A binder for this site on FtsZ-localized protein A from Caulobacter vibrioides faces a mixed chemical problem. Acidic side chains on a short helix lie near strands bearing both greasy and polar groups, and any polar group that is covered must be compensated for the water it loses.

The target sequence was: MSVERTLHHFPLDPASRQVRLALGEKRLPFVEMQVRYWEMPPEFTSLNPSGMPPVLVETKHQRNLVICETRAILEHIEETETEPPLLGRDPAERAEARRLLQWFDRKFDNEVNGFLLHEKMEKRLLRMGAPDLAALRQGREALRMHLGYIESLLQTRDWLAGRRMSLADFAAAAHLSVIDYFGDVPWKDFQAAKTWYMKLKSRPCFRPILADRWPGLAPAAHYDDLDF

The starting binder, a nanobody, was: EVQLVESGGGVVQPGGSLRLSCAASGFTFRNSLLYWYRQAAGIERELIASIDSSLDTYYADSVKGRFTISRDNSENTMYLQMNSLRAEDTGLYYCVKNGELTPESEYGIIENHWGQGTLVTVSS

In silico complex, binder last:
């Protein structure tokens, strides 16, 4: 019996998108089950006490292995499905990829998503009123700093963590893709980052990401355009 | 104790319809993620539809547009409306409730709760 995979996810969640990209790049079939995590559905919190997507469920011989938390899921996939490798060949490459994973999932998330996605997405999902303009400005300023950092890495690297595409690129692209959904990425001012992002956006694993739509949250006009 | 009892299976001709029911007890029905699986002879069990507590649904491509899953939380019953039935829809249909991760769970392993199944035969 082959492993059957189900991903509990939210389409406009950067953490969920990282796992979708990794599974897609490795050509692993999976069922997508959407979760309204802000409503704290009891059946979801019984799978993951943190109440946050993504959650991967692997079924073999009718036994389910439940893996919670983005990093645990990505490491499990890398350990059990080795091709194509997404963390690098040696310990130093893997350490740099993991450093950048943490960078996007903590620092970028706190400084950018905590303002831009909070104001433009979470407030809409929770019906919490209009965006705070000062918070939006703070998030946009932080976004520019992070794009500058990405460009500084790309001055000497083909991909964010080095010579090979890795989970670090998928983490960065997943986070940027949600912000790009809302039209807030200033691509014109960051040409090296844009060129790097276009390479990821054009991959087959990215197509489901570009197809995402959520009722009441229309994407920016260029969102699914590969020649933006 | 979780109990799931399927009914409504039978013999139908291609193009026909059936409505399966799953009567549930032993858990808080409104708070559950529920599934329909099917198993044809010589084939592994296939997830064909699911419905969560928010009424969000999933359908396998093989049944999308023909089958409709629903739930009635006041009657603790899940349904599967099967329309435009085909010979390849023949199989044993199972009602399934998601398992739960508990502190006693070994390494994140859980087991879903399965009914006994109800047989659907589509014959020409």
């Amino acid at each position: 019996m082959s492993v059957e995979r189900t991903l509990h996810h939210f389409p406009l969640d950067p953490a969920s998108r990282q796992v979708r990209l990794a599974l897609g790049e490795k050509r692993l079939p999976f069922v997508e089950m959407q979760v309204r995590y802000w409503e704290m559905p009891p059946e979801f919190t019984s799978l993951n006490p943190s109440g946050m997507p993504p959650v991967l469920v692997e079924t073999k011989h009718q036994r389910n292995l439940v893996i919670c938390e983005t990093r645990a899921i990505l490491e499990h996939i890398e350990e059990t499905e080795t091709e194509p490798p997404l963390l690098g060949r040696d310990p130093a490459e893997r350490a740099e990829a993991r450093r950048l994973l943490q960078w996007f999932d903590r620092k970028f998330d706190n400084e950018v998503n905590g303002f831009l996605l909070h104001e433009k997405m979470e407030k809409r999902l929770l019906r919490m009123g209009a965006p705070d303009l000062a918070a939006l400005r703070q998030g946009r300023e932080a976004l520019r700093m992070h794009l500058g950092y990405i460009e500084s890495l790309l001055q000497t690297r083909d991909w964010l963590a080095g010579r090979r595409m890795s989970l670090a690129d998928f983490a960065a692209a997943a986070h940027l893709s949600v912000i790009d959904y809302f039209g807030d990425v200033p691509w014109k001012d960051f040409q090296a980052a844009k060129t790097w992002y276009m390479k990821l956006k054009s991959r087959p694993c990215f197509r489901p990401i570009l197809a995402d739509r959520w009722p009441g949250l229309a994407p920016a006009a260029h969102y699914d355009d590969l020649d933006f | 104790e979780v109990q799931l009892v399927e009914s409504g299976g039978g013999v139908v001709q291609p193009g026909g319809s059936l409505r399966l029911s799953c009567a549930a007890s032993g858990f808080t029905f409104r708070n559950s993620l529920l599934y329909w699986y099917r198993q044809a002879a010589g084939i592994e069990r296939e997830l064909i539809a699911s419905i969560d507590s928010s009424l969000d649904t999933y359908y396998a491509d093989s049944v999308k547009g023909r089958f409709t899953i629903s739930r009635d939380n006041s009657e603790n019953t899940m349904y599967l409306q099967m329309n435009s039935l085909r010979a390849e829809d023949t199989g044993l249909y199972y009602c399934v409730k998601n398992g739960e991760l508990t502190p006693e769970s070994e390494y994140g392993i859980i087991e879903n709760h399965w009914g006994q199944g109800t047989l659907v035969t589509v014959s020409s």

All structures and binding effects described here were predicted by computation, and none was measured. Residues are numbered sequentially along each chain, not by an antibody scheme, and belong to the binder unless marked as the target's.

Round 1 made L55G in CDR2, where the leucine had no steady contact with the target. The variant kept about the same predicted affinity. Glycine found no partner either, suggesting that this side chain mattered little. The starting design remained the current lead.

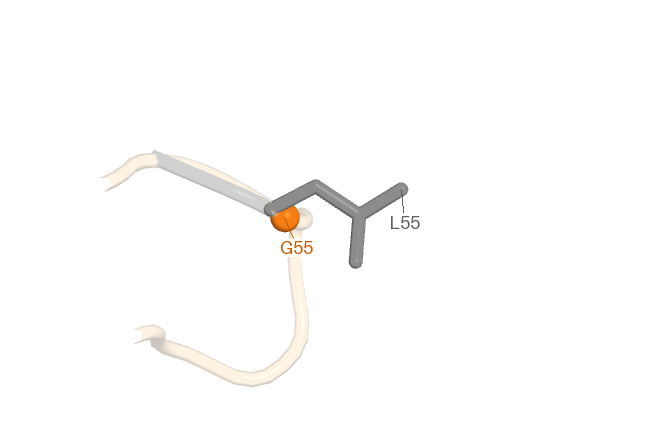
L55G, with the old side chain gray and the new residue orange; target residues, blue in close-ups, are too distant to appear. In every panel, a dashed line is a polar contact in that particular model; the text follows the consensus of the predictions, so the two can differ.

Round 2 combined S50V/Y58K in CDR2, where S50 grazed target M33 and Y58 rested against target V31. The binder's modelled hold became far weaker, and the pair was dropped. No reliable bound arrangement emerged. Trading an aromatic ring for a charge beside valine may have been costly, but the two mutations were not separated.

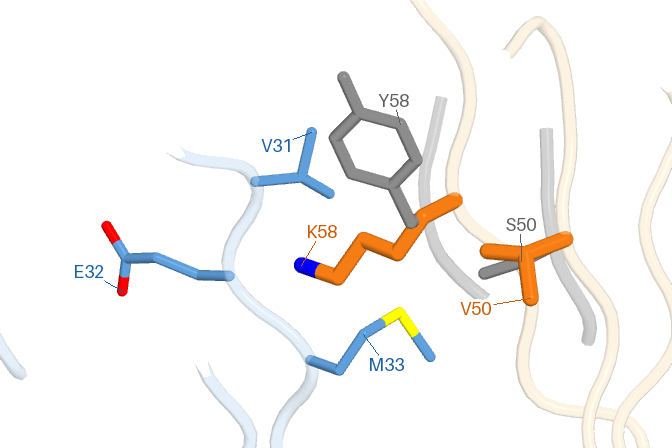
S50V/Y58K beside target V31, E32 and M33.

Round 3 tried N31F at a CDR1 residue lying against target P42. The binder was predicted to bind about as before. Phenylalanine met the same proline, and new hydrogen bonds from E44 and R45 to the target's N-terminus brought no evident benefit. N31 stayed.

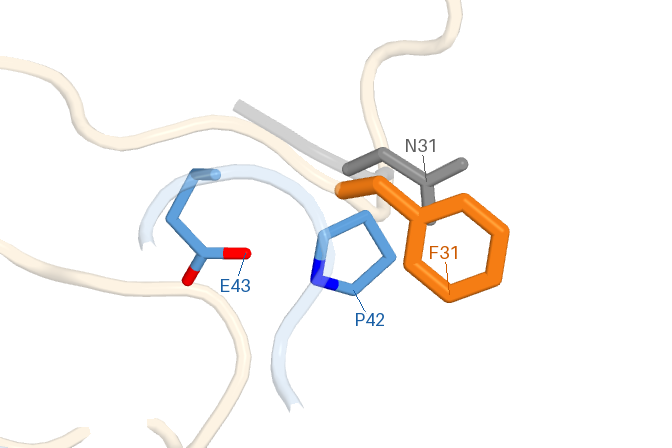
N31F with target P42 and E43.

Round 4 paired S32A/Y107G. S32 in CDR1 only brushed target E43, as Y107 in CDR3 did target L65. With these mutations, predicted binding went down, and the variant was set aside. Both contacts stayed marginal, while N31 and E44 gained hydrogen bonds, so the contacts did not explain the loss.

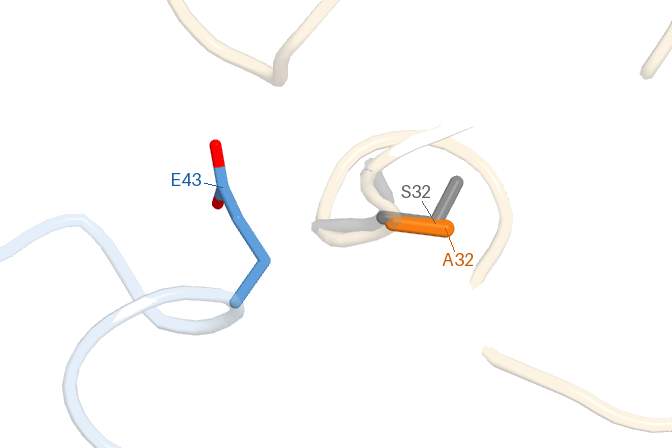
S32A near target E43.

Round 5 made L101R/Y107G in CDR3, where L101 leaned on target L47 and Y107 skimmed target L65. The computed effect was favorable, and this became the current lead. R101 formed a backbone-to-backbone hydrogen bond with target S46, bonded to the backbone of target L47 and V66, and touched target P49. G107 stayed peripheral, and some packing elsewhere was lost. Arginine's long reach and hydrogen-bond donors plausibly suited the backbone carbonyls, although the gain belonged to the pair.

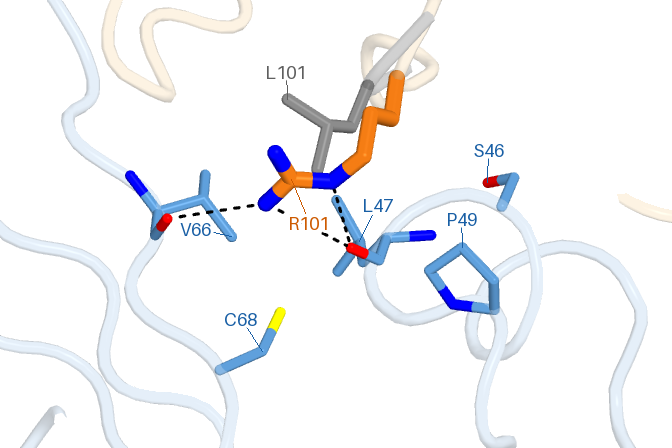
L101R among target S46, L47, P49, V66 and C68.

Round 6 applied R101S to that arginine, with its links to target S46, L47, P49 and V66. The variant lost predicted affinity, so R101 stayed. Serine retained only the backbone bond to target S46, and S54 and D56 lost polar contacts, though others appeared elsewhere. Serine was probably too short to span this patch.

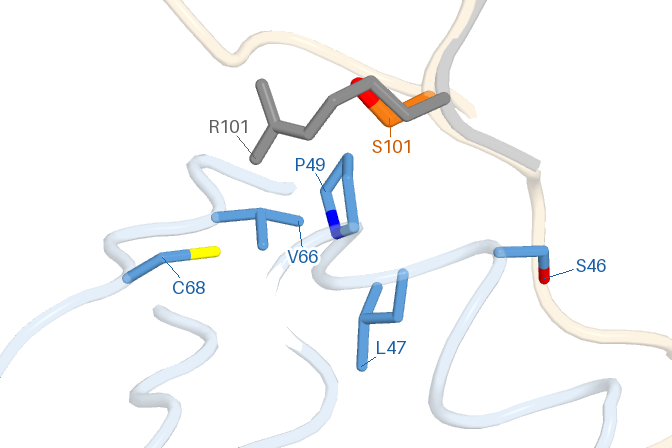
R101S with target S46, L47, P49, V66 and C68.

Round 7 introduced I109Y in CDR3, where isoleucine sat against target L65. The binder's modelled hold was stronger, and Y109 joined the current lead. Tyrosine lay across target R63, N64 and L65, its flat ring apparently covering the strand better than a compact, branched side chain.

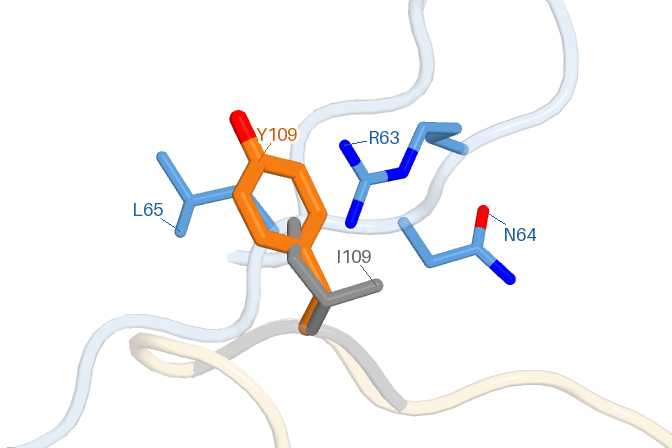
I109Y alongside target R63, N64 and L65.

Round 8 tested Y109W, replacing the ring that covered target R63 through L65. The binder was now expected to bind less readily, and tyrosine was kept. Tryptophan touched the same residues, but hydrogen bonds from I110 to target N64 and from S54 to target E39 disappeared as others formed. The larger ring may have shifted the binder's seating.

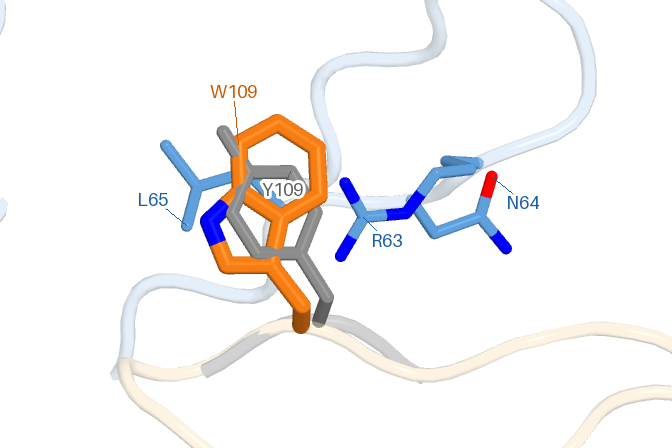
Y109W against target R63, N64 and L65.

Round 9 made G108M, at a CDR3 glycine whose backbone was hydrogen-bonded to that of target V66. Predicted binding went up, and the mutation was carried forward. Methionine preserved that bond without adding contacts of its own. R101 now pressed against target V66 and I110 against target N64, while contacts with target S46 and P49 were lost. Replacing flexible glycine may have steadied the loop, but the contacts gave no clear explanation.

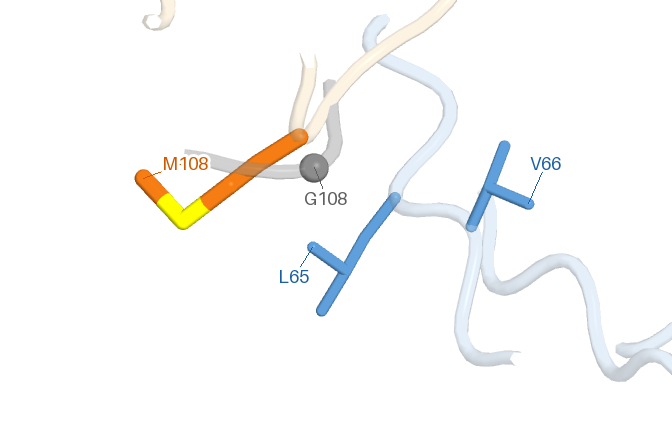
G108M next to target L65 and V66.

Round 10 combined S54D/I110F. S54 in CDR2 hydrogen-bonded to target E39, while I110 in CDR3 bonded through its backbone to target N64 and nestled against target N64 and V66. The computed effect was strongly unfavorable, and the pair was discarded. The complex could not be modelled with confidence. Repulsion between aspartate and glutamate, crowding by phenylalanine, or both could have been responsible.

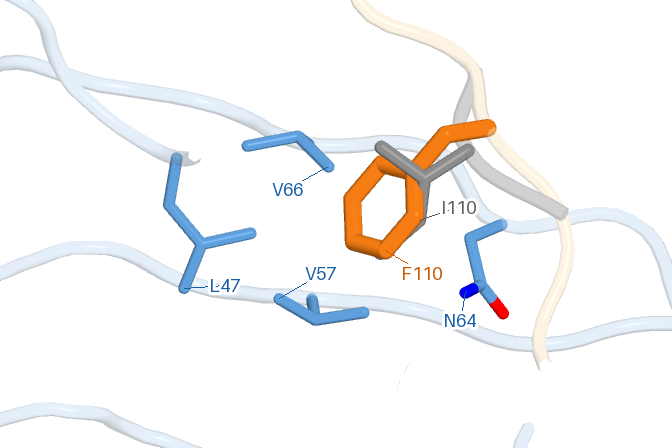
I110F amid target L47, V57, N64 and V66.

Round 11 made Y109I, exchanging the tyrosine on target R63, N64 and L65 for the original residue. The variant suffered a large loss of predicted affinity, so Y109 remained. Isoleucine reached only target R63, and I110 lost part of its grip on target N64, although M108 gained packing. As in round 7, tyrosine's broader coverage seemed valuable.

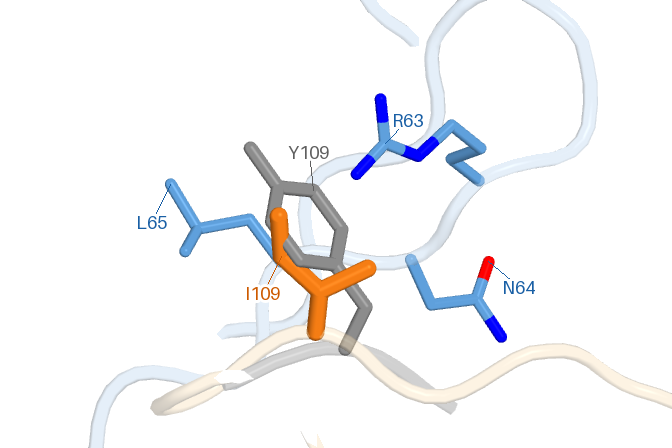
Y109I with target R63, N64 and L65.

Round 12 tried S54Y at the serine bonded to target E39. The binder's modelled hold was weaker, and the current lead stood. Tyrosine bonded to the backbone of target E39 and lay against target E39 and P41. The extra packing apparently did not make up for serine's original hydrogen bond.

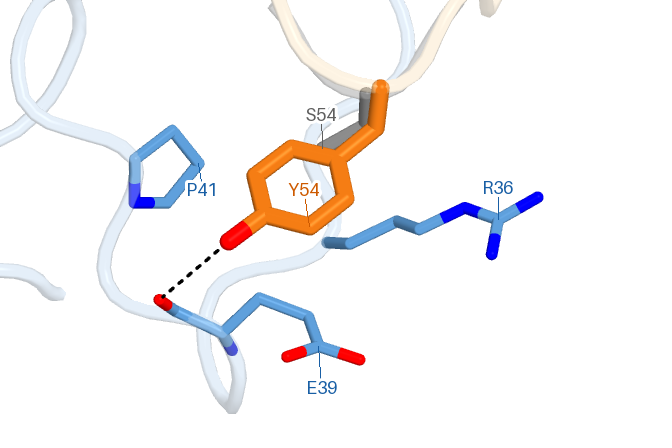
S54Y near target R36, E39 and P41.

Round 13 introduced S32Y in CDR1, where serine scarcely met target E43. The binder was predicted to bind far less readily, and S32 was retained. Tyrosine engaged that glutamate no better. Some contacts formed elsewhere, but Y35, S54 and Y109 lost theirs with target M33, E39 and N64, respectively. The added bulk probably disturbed the interface indirectly.

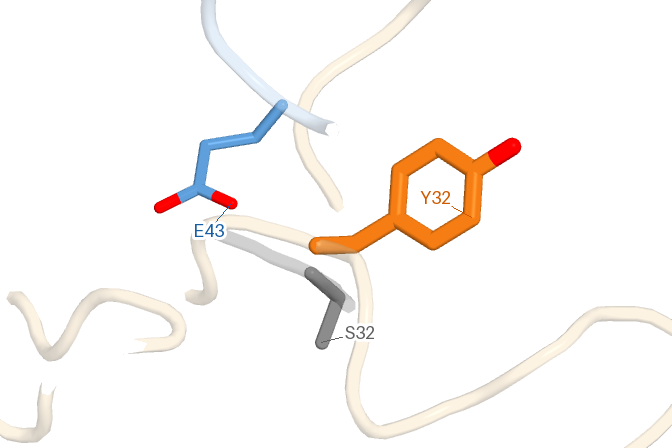
S32Y beside target E43.

Round 14 made S53R in CDR2, where serine hydrogen-bonded to target E43 through both backbone and side chain. Predicted binding went down, so serine stayed. Arginine stretched over target P41, P42 and E43, losing those bonds and forming no salt bridge. Short-range geometry seemed to count for more than opposite charge.

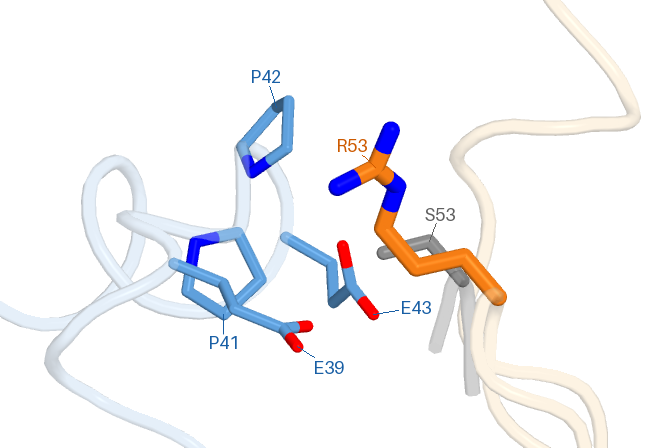
S53R with target E39, P41, P42 and E43.

Round 15 tested L33R in CDR1, where leucine abutted target E43. The computed effect was favorable, and R33 entered the current lead. Arginine settled against target H8 and M33, and S50 and Y58 also closed onto that methionine. No salt bridge appeared, so the gain may have come from tighter packing and from removing a greasy group beside an acid.

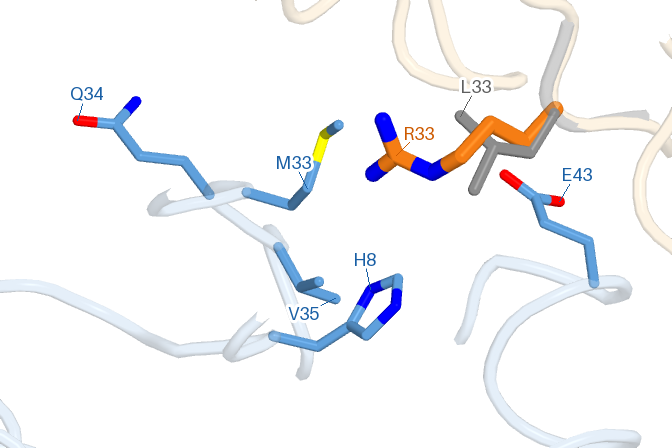
L33R among target H8, M33, Q34, V35 and E43.

Round 16 applied S50L to the CDR2 serine now touching target M33. The variant lost predicted affinity and was not kept. Leucine still contacted the methionine, as D52 now did, but R33 and Y35 no longer reached it. The larger side chain probably crowded out its neighbors.

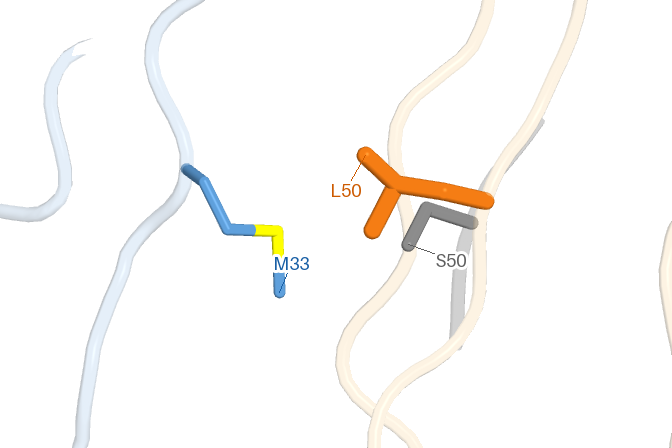
S50L against target M33.

The best design overall came from round 15 and carried L33R/L101R/Y107G/G108M/I109Y. It was predicted to bind far better than the starting nanobody, with a confidently modelled interface.

Its sequence was: EVQLVESGGGVVQPGGSLRLSCAASGFTFRNSRLYWYRQAAGIERELIASIDSSLDTYYADSVKGRFTISRDNSENTMYLQMNSLRAEDTGLYYCVKNGERTPESEGMYIENHWGQGTLVTVSS

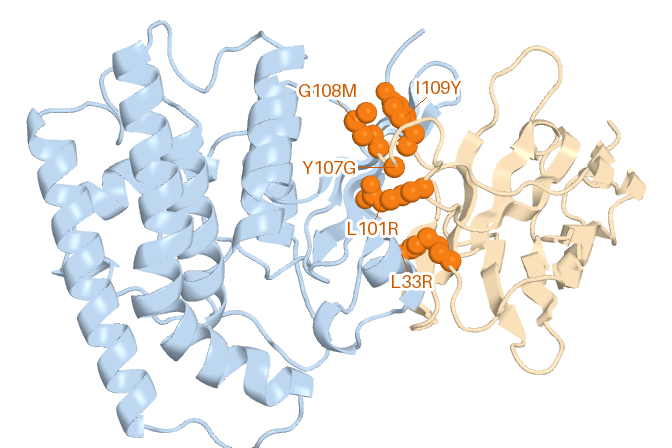
The whole final complex, with the target pale blue, the binder pale orange and the side chains changed from the start as orange spheres.

Against this target, the predictions favor a CDR3 that pairs with the target's R63 to V66 strand through the backbones of positions 108 and 110. They prefer methionine to glycine at 108, and tyrosine to either isoleucine or tryptophan at 109. At 101 they favor a long hydrogen-bond donor able to reach the backbone of target L47: arginine, which was adopted together with G107.

Around target M33, they favor packing shared among R33, Y35, Y58 and a small S50. At the acidic helix, they favor serines at 53 and 54 bonding to target E43 and E39, with D56 paired to target R36 nearby. Positions 31 and 55 tolerated the changes tried. The predictions argue against bulky residues at 32, 50, 53 and 54, even where these add contacts, and against S50V/Y58K and S54D/I110F, whose individual effects remain unresolved.